Redesigning a nanobody against SdhE

The starting design was a nanobody modelled with all three CDR loops against a mostly helical patch of SdhE, an FAD assembly factor from Pseudomonadota. All structures and binding effects here were predicted from computer models, and none was measured.

Target sequence: MYSEEDIRRLTWQSRRGMWELDLLFVPFMENHFRDQSVEDQDRFVKLLDCEDQELFLWFMQREKPADPDMERAVTVVLDCVRASKV

Starting nanobody: EVQLVESGGGLVQAGGSLRLSCAASGFTSNTFLDGWYRQAPGKQRVVVASISDSGSIRFPDSVKGRFTISRDNAKNTVYLQMNSLKPEDTAVYYCAKLLLWTQGLSYHWGQGTQVTVSS

The two are predicted to dock like this:
């Protein structure tokens, strides 16, 4: 279970400086992270430990993650951000 | 699909202003980010302004305070206002949209418009 202190830390970590990633991760942390299963929360935390260049290639569909947990994490973030778009 | 057409480029004296327009046609409701980029001779294409679908705006330091970006959703058009132009702003300017799909993101580009700033 993630505490509010953990969520503050992860929200800071979600700001990568690469604007494409910030626009994905920050709204995910603000609006969706709390509602995920513990398993998907754990996958997202692991995703945040990846390098920005690798993350960018995955989200731009230029490369597919080899780790199925990372592939799942990418899919979850995209689905949540798409659902929030109006 | 999405088509982007830039206009408003030209020759201007240093210290002058230009307003670029990026008119979009086709399906654009999945737009995640609109941006303006430029490419000077012999250099890489770099971002000079971006506006997100929520209205958040970013500029690099090289143009901050001189350039502004805006969007008219009714006309499906994004604008770049360039003030206090310098010879180093001479470049081909491109607009782009970053579209959000089920499996990820993709950039779509206009053909570019030349901006030349004379001393």
């Amino acid at each position: 279970m993630y505490s509010e202190e953990d969520i503050r830390r992860l929200t800071w970590q979600s700001r990568r400086g690469m604007w494409e990633l910030d626009l994905l991760f920050v709204p995910f942390m603000e609006n969706h992270f709390r509602d995920q299963s513990v398993e998907d929360q754990d996958r997202f935390v692991k995703l945040l430990d990846c390098e920005d260049q690798e993350l960018f290639l995955w989200f731009m569909q230029r490369e597919k993650p080899a780790d199925p947990d990372m592939e799942r994490a990418v899919t979850v973030v995209l689905d949540c951000v798409r659902a929030s778009k109006v | 699909e999405v088509q982007l057409v830039e206009s408003g480029g030209g020759l201007v004296q240093a210290g002058g202003s230009l307003r670029l327009s990026c008119a979009a046609s086709g399906f654009t409701s999945n737009t995640f980010l609109d941006g303006w980029y430029r490419q000077a001779p012999g250099k890489q294409r770099v971002v000079v302004a971006s506006i997100s679908d929520s209205g958040s705006i970013r500029f690099p330091d090289s143009v901050k305070g001189r350039f502004t970006i805006s969007r008219d959703n009714a006309k499906n058009t994004v604008y770049l206002q360039m003030n206090s132009l310098k010879p180093e702003d001479t470049a081909v300017y491109y607009c782009a949209k970053l579209l959000l799909w089920t499996q990820g993101l993709s950039y779509h580009w206009g053909q570019g418009t030349q901006v030349t700033v004379s001393s």

Numbering is sequential along each chain, with no antibody scheme. In CDR1, F32 lay against target L23, L24 and V81. In CDR2, S50 and R58 met target W19, while D53 and R58 formed salt bridges with target K85 and D22, respectively. In CDR3, L105 rested on target L24 and M60, and Y107 hydrogen-bonded to target E20. Each step was compared with the incumbent, the best design so far, and its replacements were kept only if it improved on that design.

The first step made D to N at position 53 and R to N at position 58. In short, the prediction was much worse. The nanobody could no longer be placed reliably. Neutral amides cannot form the salt bridges to target K85 and D22, which may explain the loss.

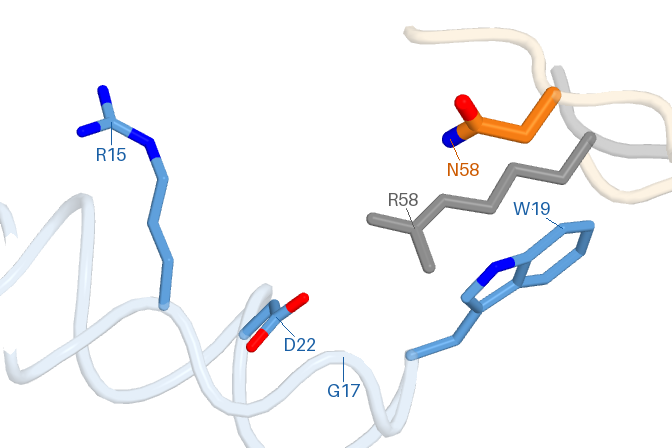
R to N at position 58, with the old side chain gray, the new one orange, and target R15, W19 and D22 blue. Each close-up shows one of several predicted models, with close polar atoms joined by dashes; the description keeps to bonds found in a majority of the models.

Next came F to E at position 32, I to Y at position 51 and T to N at position 102. Put simply, the nanobody was predicted to stick less tightly. E32 gained a salt bridge to target K85 but gave up target L23, L24 and V81, probably a poor trade for hydrophobic burial. The other two positions made little or no contact.

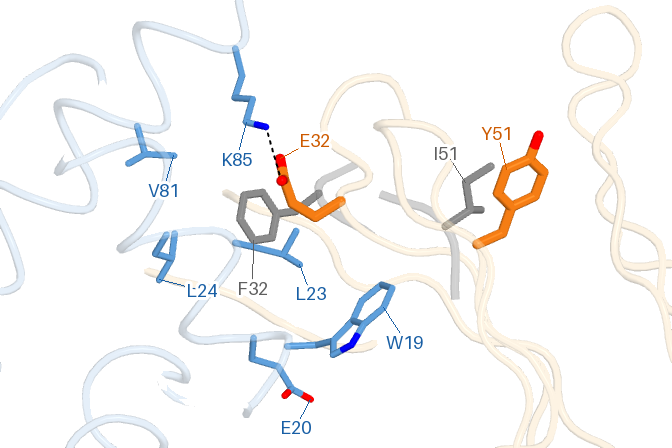
F to E at position 32 and I to Y at position 51, with target L23, L24, V81 and K85.

With L to T at position 33 and S to F at position 56, the complex was expected to form about as readily, so the incumbent stayed. The smaller T33 kept target L23 but lost target W19, which binder P60 now touched, perhaps compensating. F56 found no lasting partner.

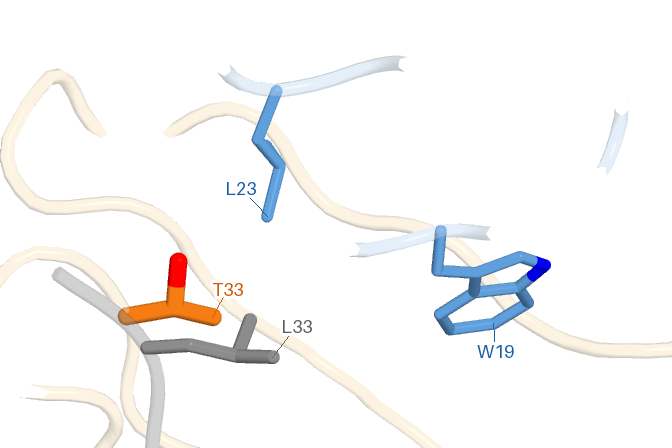
L to T at position 33, with target W19 and L23.

For S to G at position 52, R to N at position 58 and S to F at position 106, the computed call was far worse. S52 had touched target L23, R58 had engaged target W19 and D22, and S106 had grazed target M60. No dependable arrangement emerged to show which change mattered.

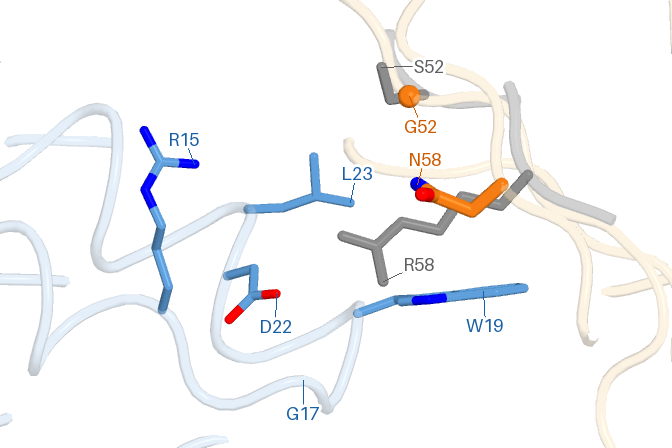
R to N at position 58 and S to G at position 52, with target W19, D22 and L23.

Another step combined D to Q at position 53, T to E at position 102 and G to V at position 104. The predicted verdict was a severely impaired binder. Its placement was uncertain, but losing the charge that paired with target K85 may have contributed. The other two residues had only skimmed the target.

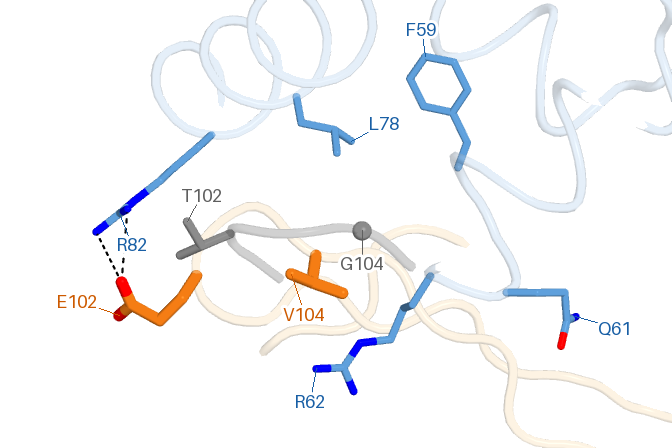
G to V at position 104 and T to E at position 102, with target F59, Q61, L78 and R82.

I to L at position 51 and R to Y at position 58 were, in a word, worse in the prediction. Position 51 stayed out of contact. Y58 still leaned on target W19 but lacked the salt bridge to target D22, suggesting that an aromatic ring supplied only part of what arginine offered.

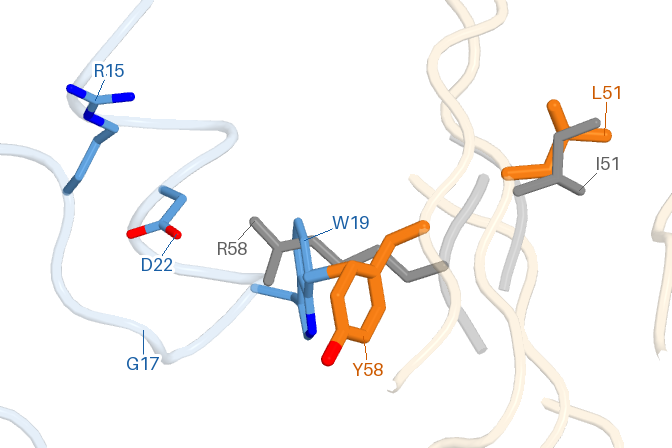
R to Y at position 58 and I to L at position 51, with target W19 and D22.

S to I at position 50, R to V at position 58 and G to H at position 104 loosened the predicted grip. Both hydrophobic residues touched target W19, and H104 hydrogen-bonded to target R62. That apparently did not offset losing the salt bridge to target D22 and contacts from binder S52 and Y107.

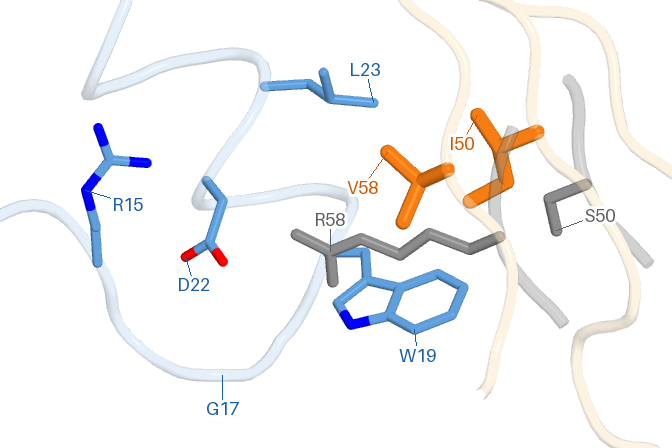
R to V at position 58 and S to I at position 50, with target W19, D22 and L23.

After S to R at position 50, L to I at position 100 and L to R at position 105, the complex was expected to form far less readily. The model gave no trustworthy placement. L100 had rested on target V81 and R82, and L105 on target L24 and M60, a greasy surface where a charge would plausibly be costly.

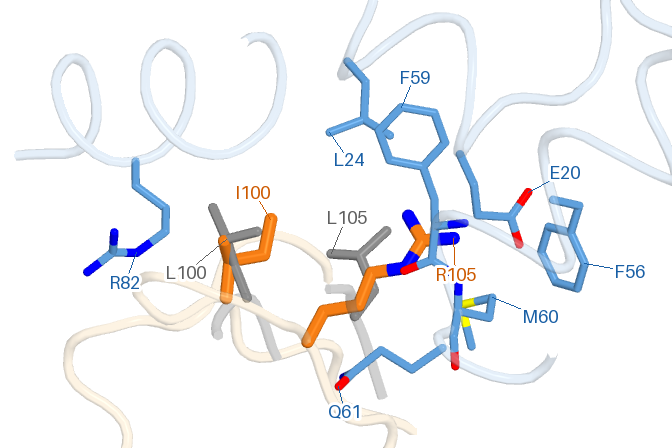
L to R at position 105 and L to I at position 100, laid onto the earlier design's pose, with target L24, M60 and R82.

For L to I at position 98, T to D at position 102 and G to Y at position 104, the computed call was worse. D102 gained a backbone hydrogen bond to target R82, and Y104 reached target R62. However, binder I98 and Y107 both lost target M60, so gains at the rim may have cost packing further in.

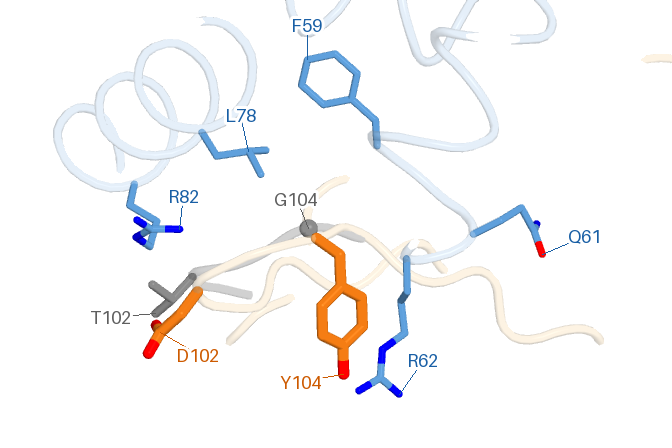
G to Y at position 104 and T to D at position 102, with target Q61, R62 and R82.

Then came S to R at position 50 and L to I at position 105. The predicted verdict was an improved binder, which became the incumbent. R50 kept target W19 and added a salt bridge to target E20, as suits a long side chain with a charged tip. I105 kept the backbone hydrogen bond to target F59 and now also nestled against that residue. Either replacement could have supplied the gain.

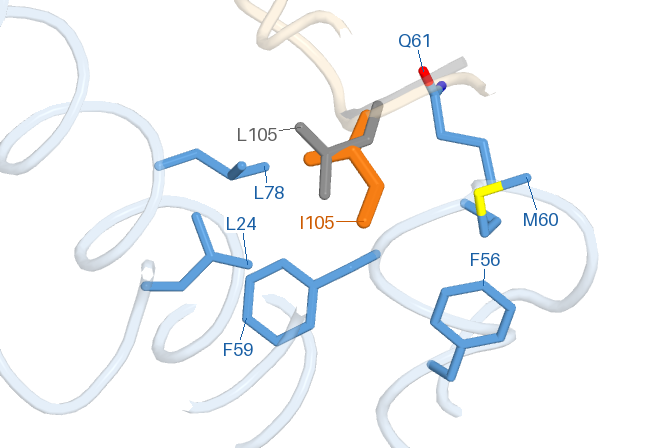
L to I at position 105, with target L24, F56, F59 and M60.

For F to M at position 32, I to V at position 57 and G to Y at position 104, the prediction in a word was better, and all three were carried forward. Flexible M32 still covered target L23 and L24, while V57 remained peripheral. Y104 lay against target Q61, to which binder Q103 gained a backbone hydrogen bond, suggesting a closer fit along that target loop.

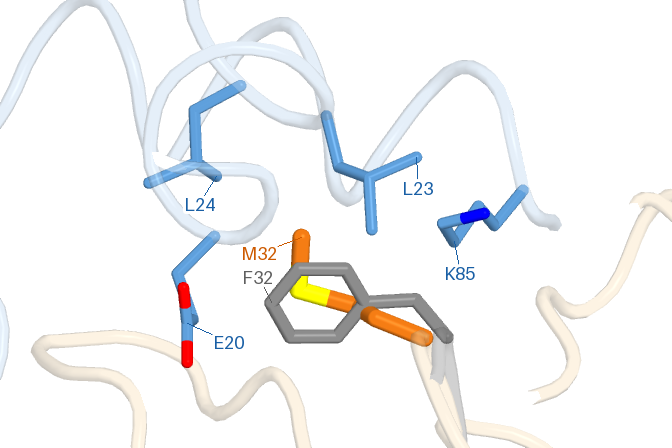
F to M at position 32, with target L23, L24 and K85.

On this incumbent, M to F at position 32 and Y to D at position 107 made predicted binding much weaker. F32 added contact with target K85. D107 paired with target R62 but lost tyrosine's contacts with target E20 and F56. A short acid probably suited those acidic and aromatic partners poorly.

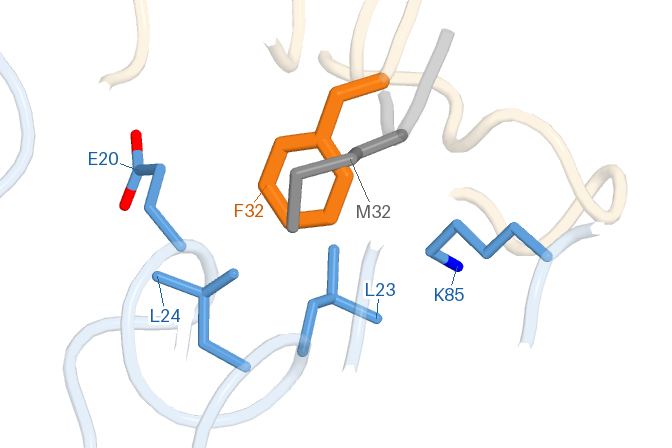
M to F at position 32, with target E20, L23, L24 and K85.

With M to F at position 32 and I to L at position 105, the modelled complex formed far less readily. Both were returns to starting residues. F32 touched more of the target, but L105 held only target F59, losing target L24, F56 and M60. Side-chain branching may therefore have mattered, though it was not tested alone.

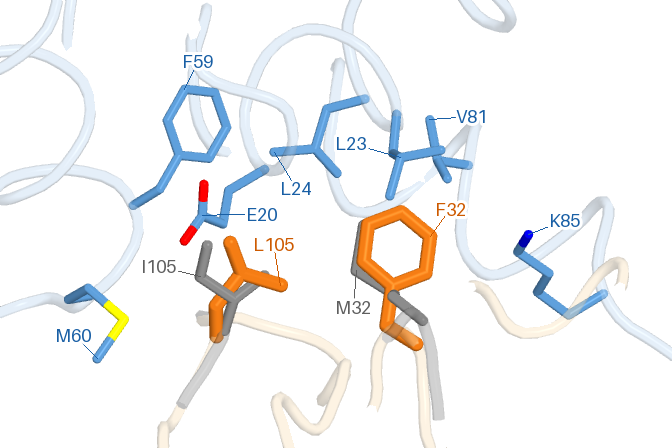
I to L at position 105 and M to F at position 32, with target L23, L24, F59 and M60.

For S to Y at position 52 and Y to N at position 104, the computed call was far worse. No reliable complex emerged. A large ring may have crowded target W19 where serine had fitted, and asparagine removed the ring that had met target Q61.

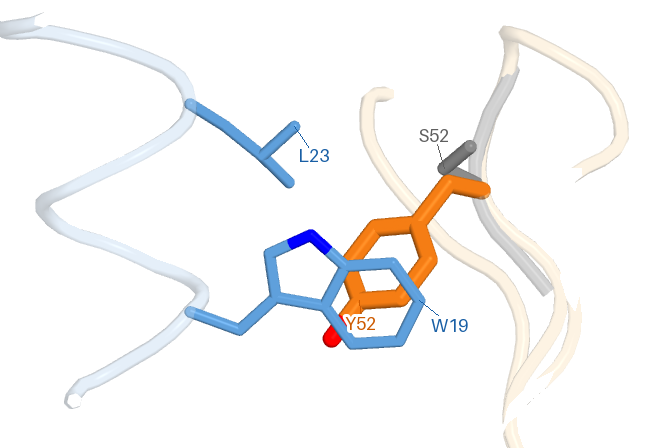
S to Y at position 52, laid onto the earlier design's pose, with target W19 and L23.

The next step made R to W at position 58 and Y to S at position 104. The predicted verdict was a greatly impaired binder. W58 still met target W19, but little S104 only brushed target Q61, and binder Y107 lost target F56. Looser packing along CDR3 was one possible cause.

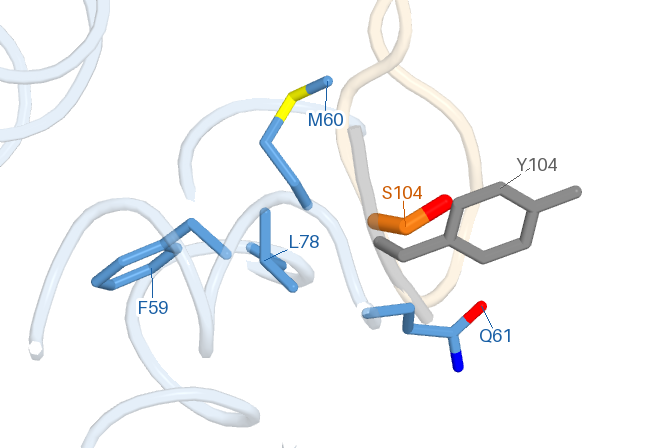
Y to S at position 104, with target F59, M60, Q61 and L78.

L to I at position 100 and S to M at position 106 were, in brief, predicted to be much worse. L100 had fitted against target V81, R82 and K85, while S106 had hardly reached target M60. Isoleucine may have fitted that helix poorly, but the variant's placement was too uncertain to tell.

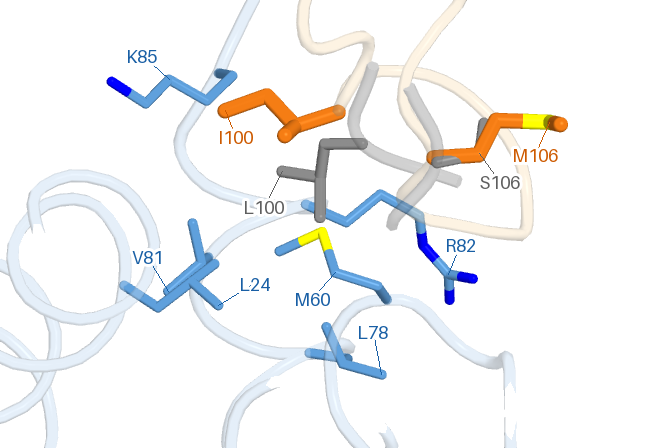
L to I at position 100 and S to M at position 106, with target M60, V81, R82 and K85.

With V to L at position 57 and I to A at position 105, the nanobody was predicted to stick far less tightly. Position 57 remained marginal. A105 kept its backbone hydrogen bond and touched target M60, but lost packing with target L24, F56 and F59, probably leaving that patch underfilled. Binder Q103 and Y104 also lost target Q61.

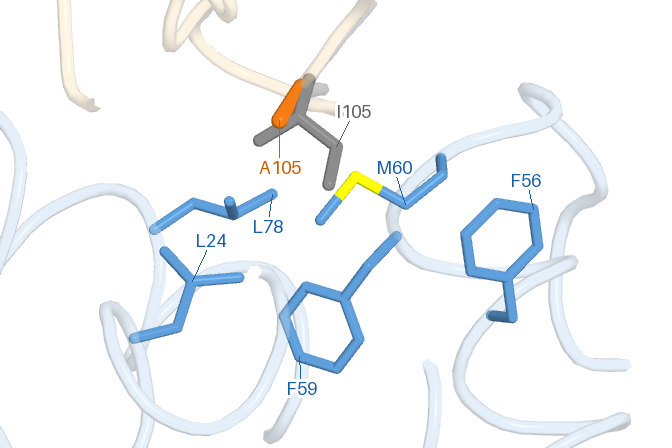
I to A at position 105, with target L24, F56, F59 and M60.

After D to N at position 53 and I to L at position 105, the complex was expected to form far less readily. N53 lost the salt bridge to target K85, and L105 lost target F56 and M60. Both charge pairing and shape may have contributed.

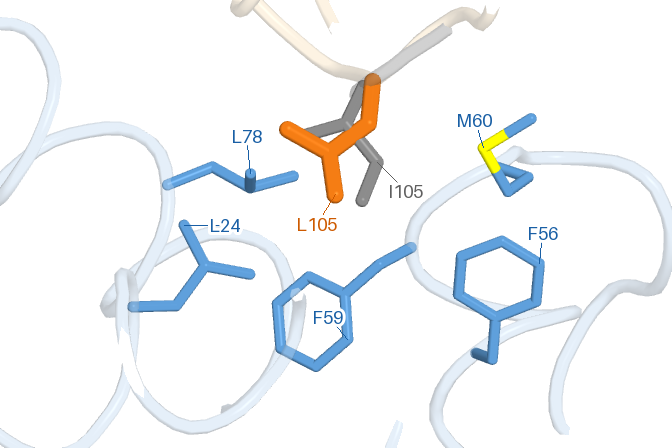
I to L at position 105, with target L24, F56, F59 and M60.

The best design overall came from the eleventh step and was predicted to be far better than the start. It carried M32, R50, V57, Y104 and I105, and its interface was modelled with confidence.

Final nanobody: EVQLVESGGGLVQAGGSLRLSCAASGFTSNTMLDGWYRQAPGKQRVVVARISDSGSVRFPDSVKGRFTISRDNAKNTVYLQMNSLKPEDTAVYYCAKLLLWTQYISYHWGQGTQVTVSS

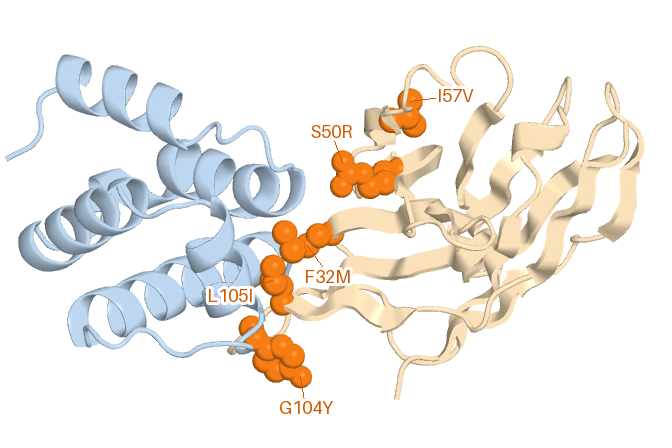
The final complex, with the target pale blue, the nanobody pale orange and side chains that differ from the start as orange spheres.

Because replacements always came in groups, the preferences at single positions remain inferences. The predictions favored hydrophobic side chains of fitting shape: isoleucine at 105 against target L24, F56, F59 and M60, methionine at 32 over target L23 and L24, and leucine at 100 beside target V81. Around these, they favored arginine at 50 for target W19 and E20, aspartate at 53 for target K85, arginine at 58 and a small serine at 52 beside target W19, tyrosine at 104 for target Q61, and tyrosine at 107 for target E20 and F56. They argued against neutralizing 53 or 58, placing an acid at 32 or 107, and shrinking or charging 105.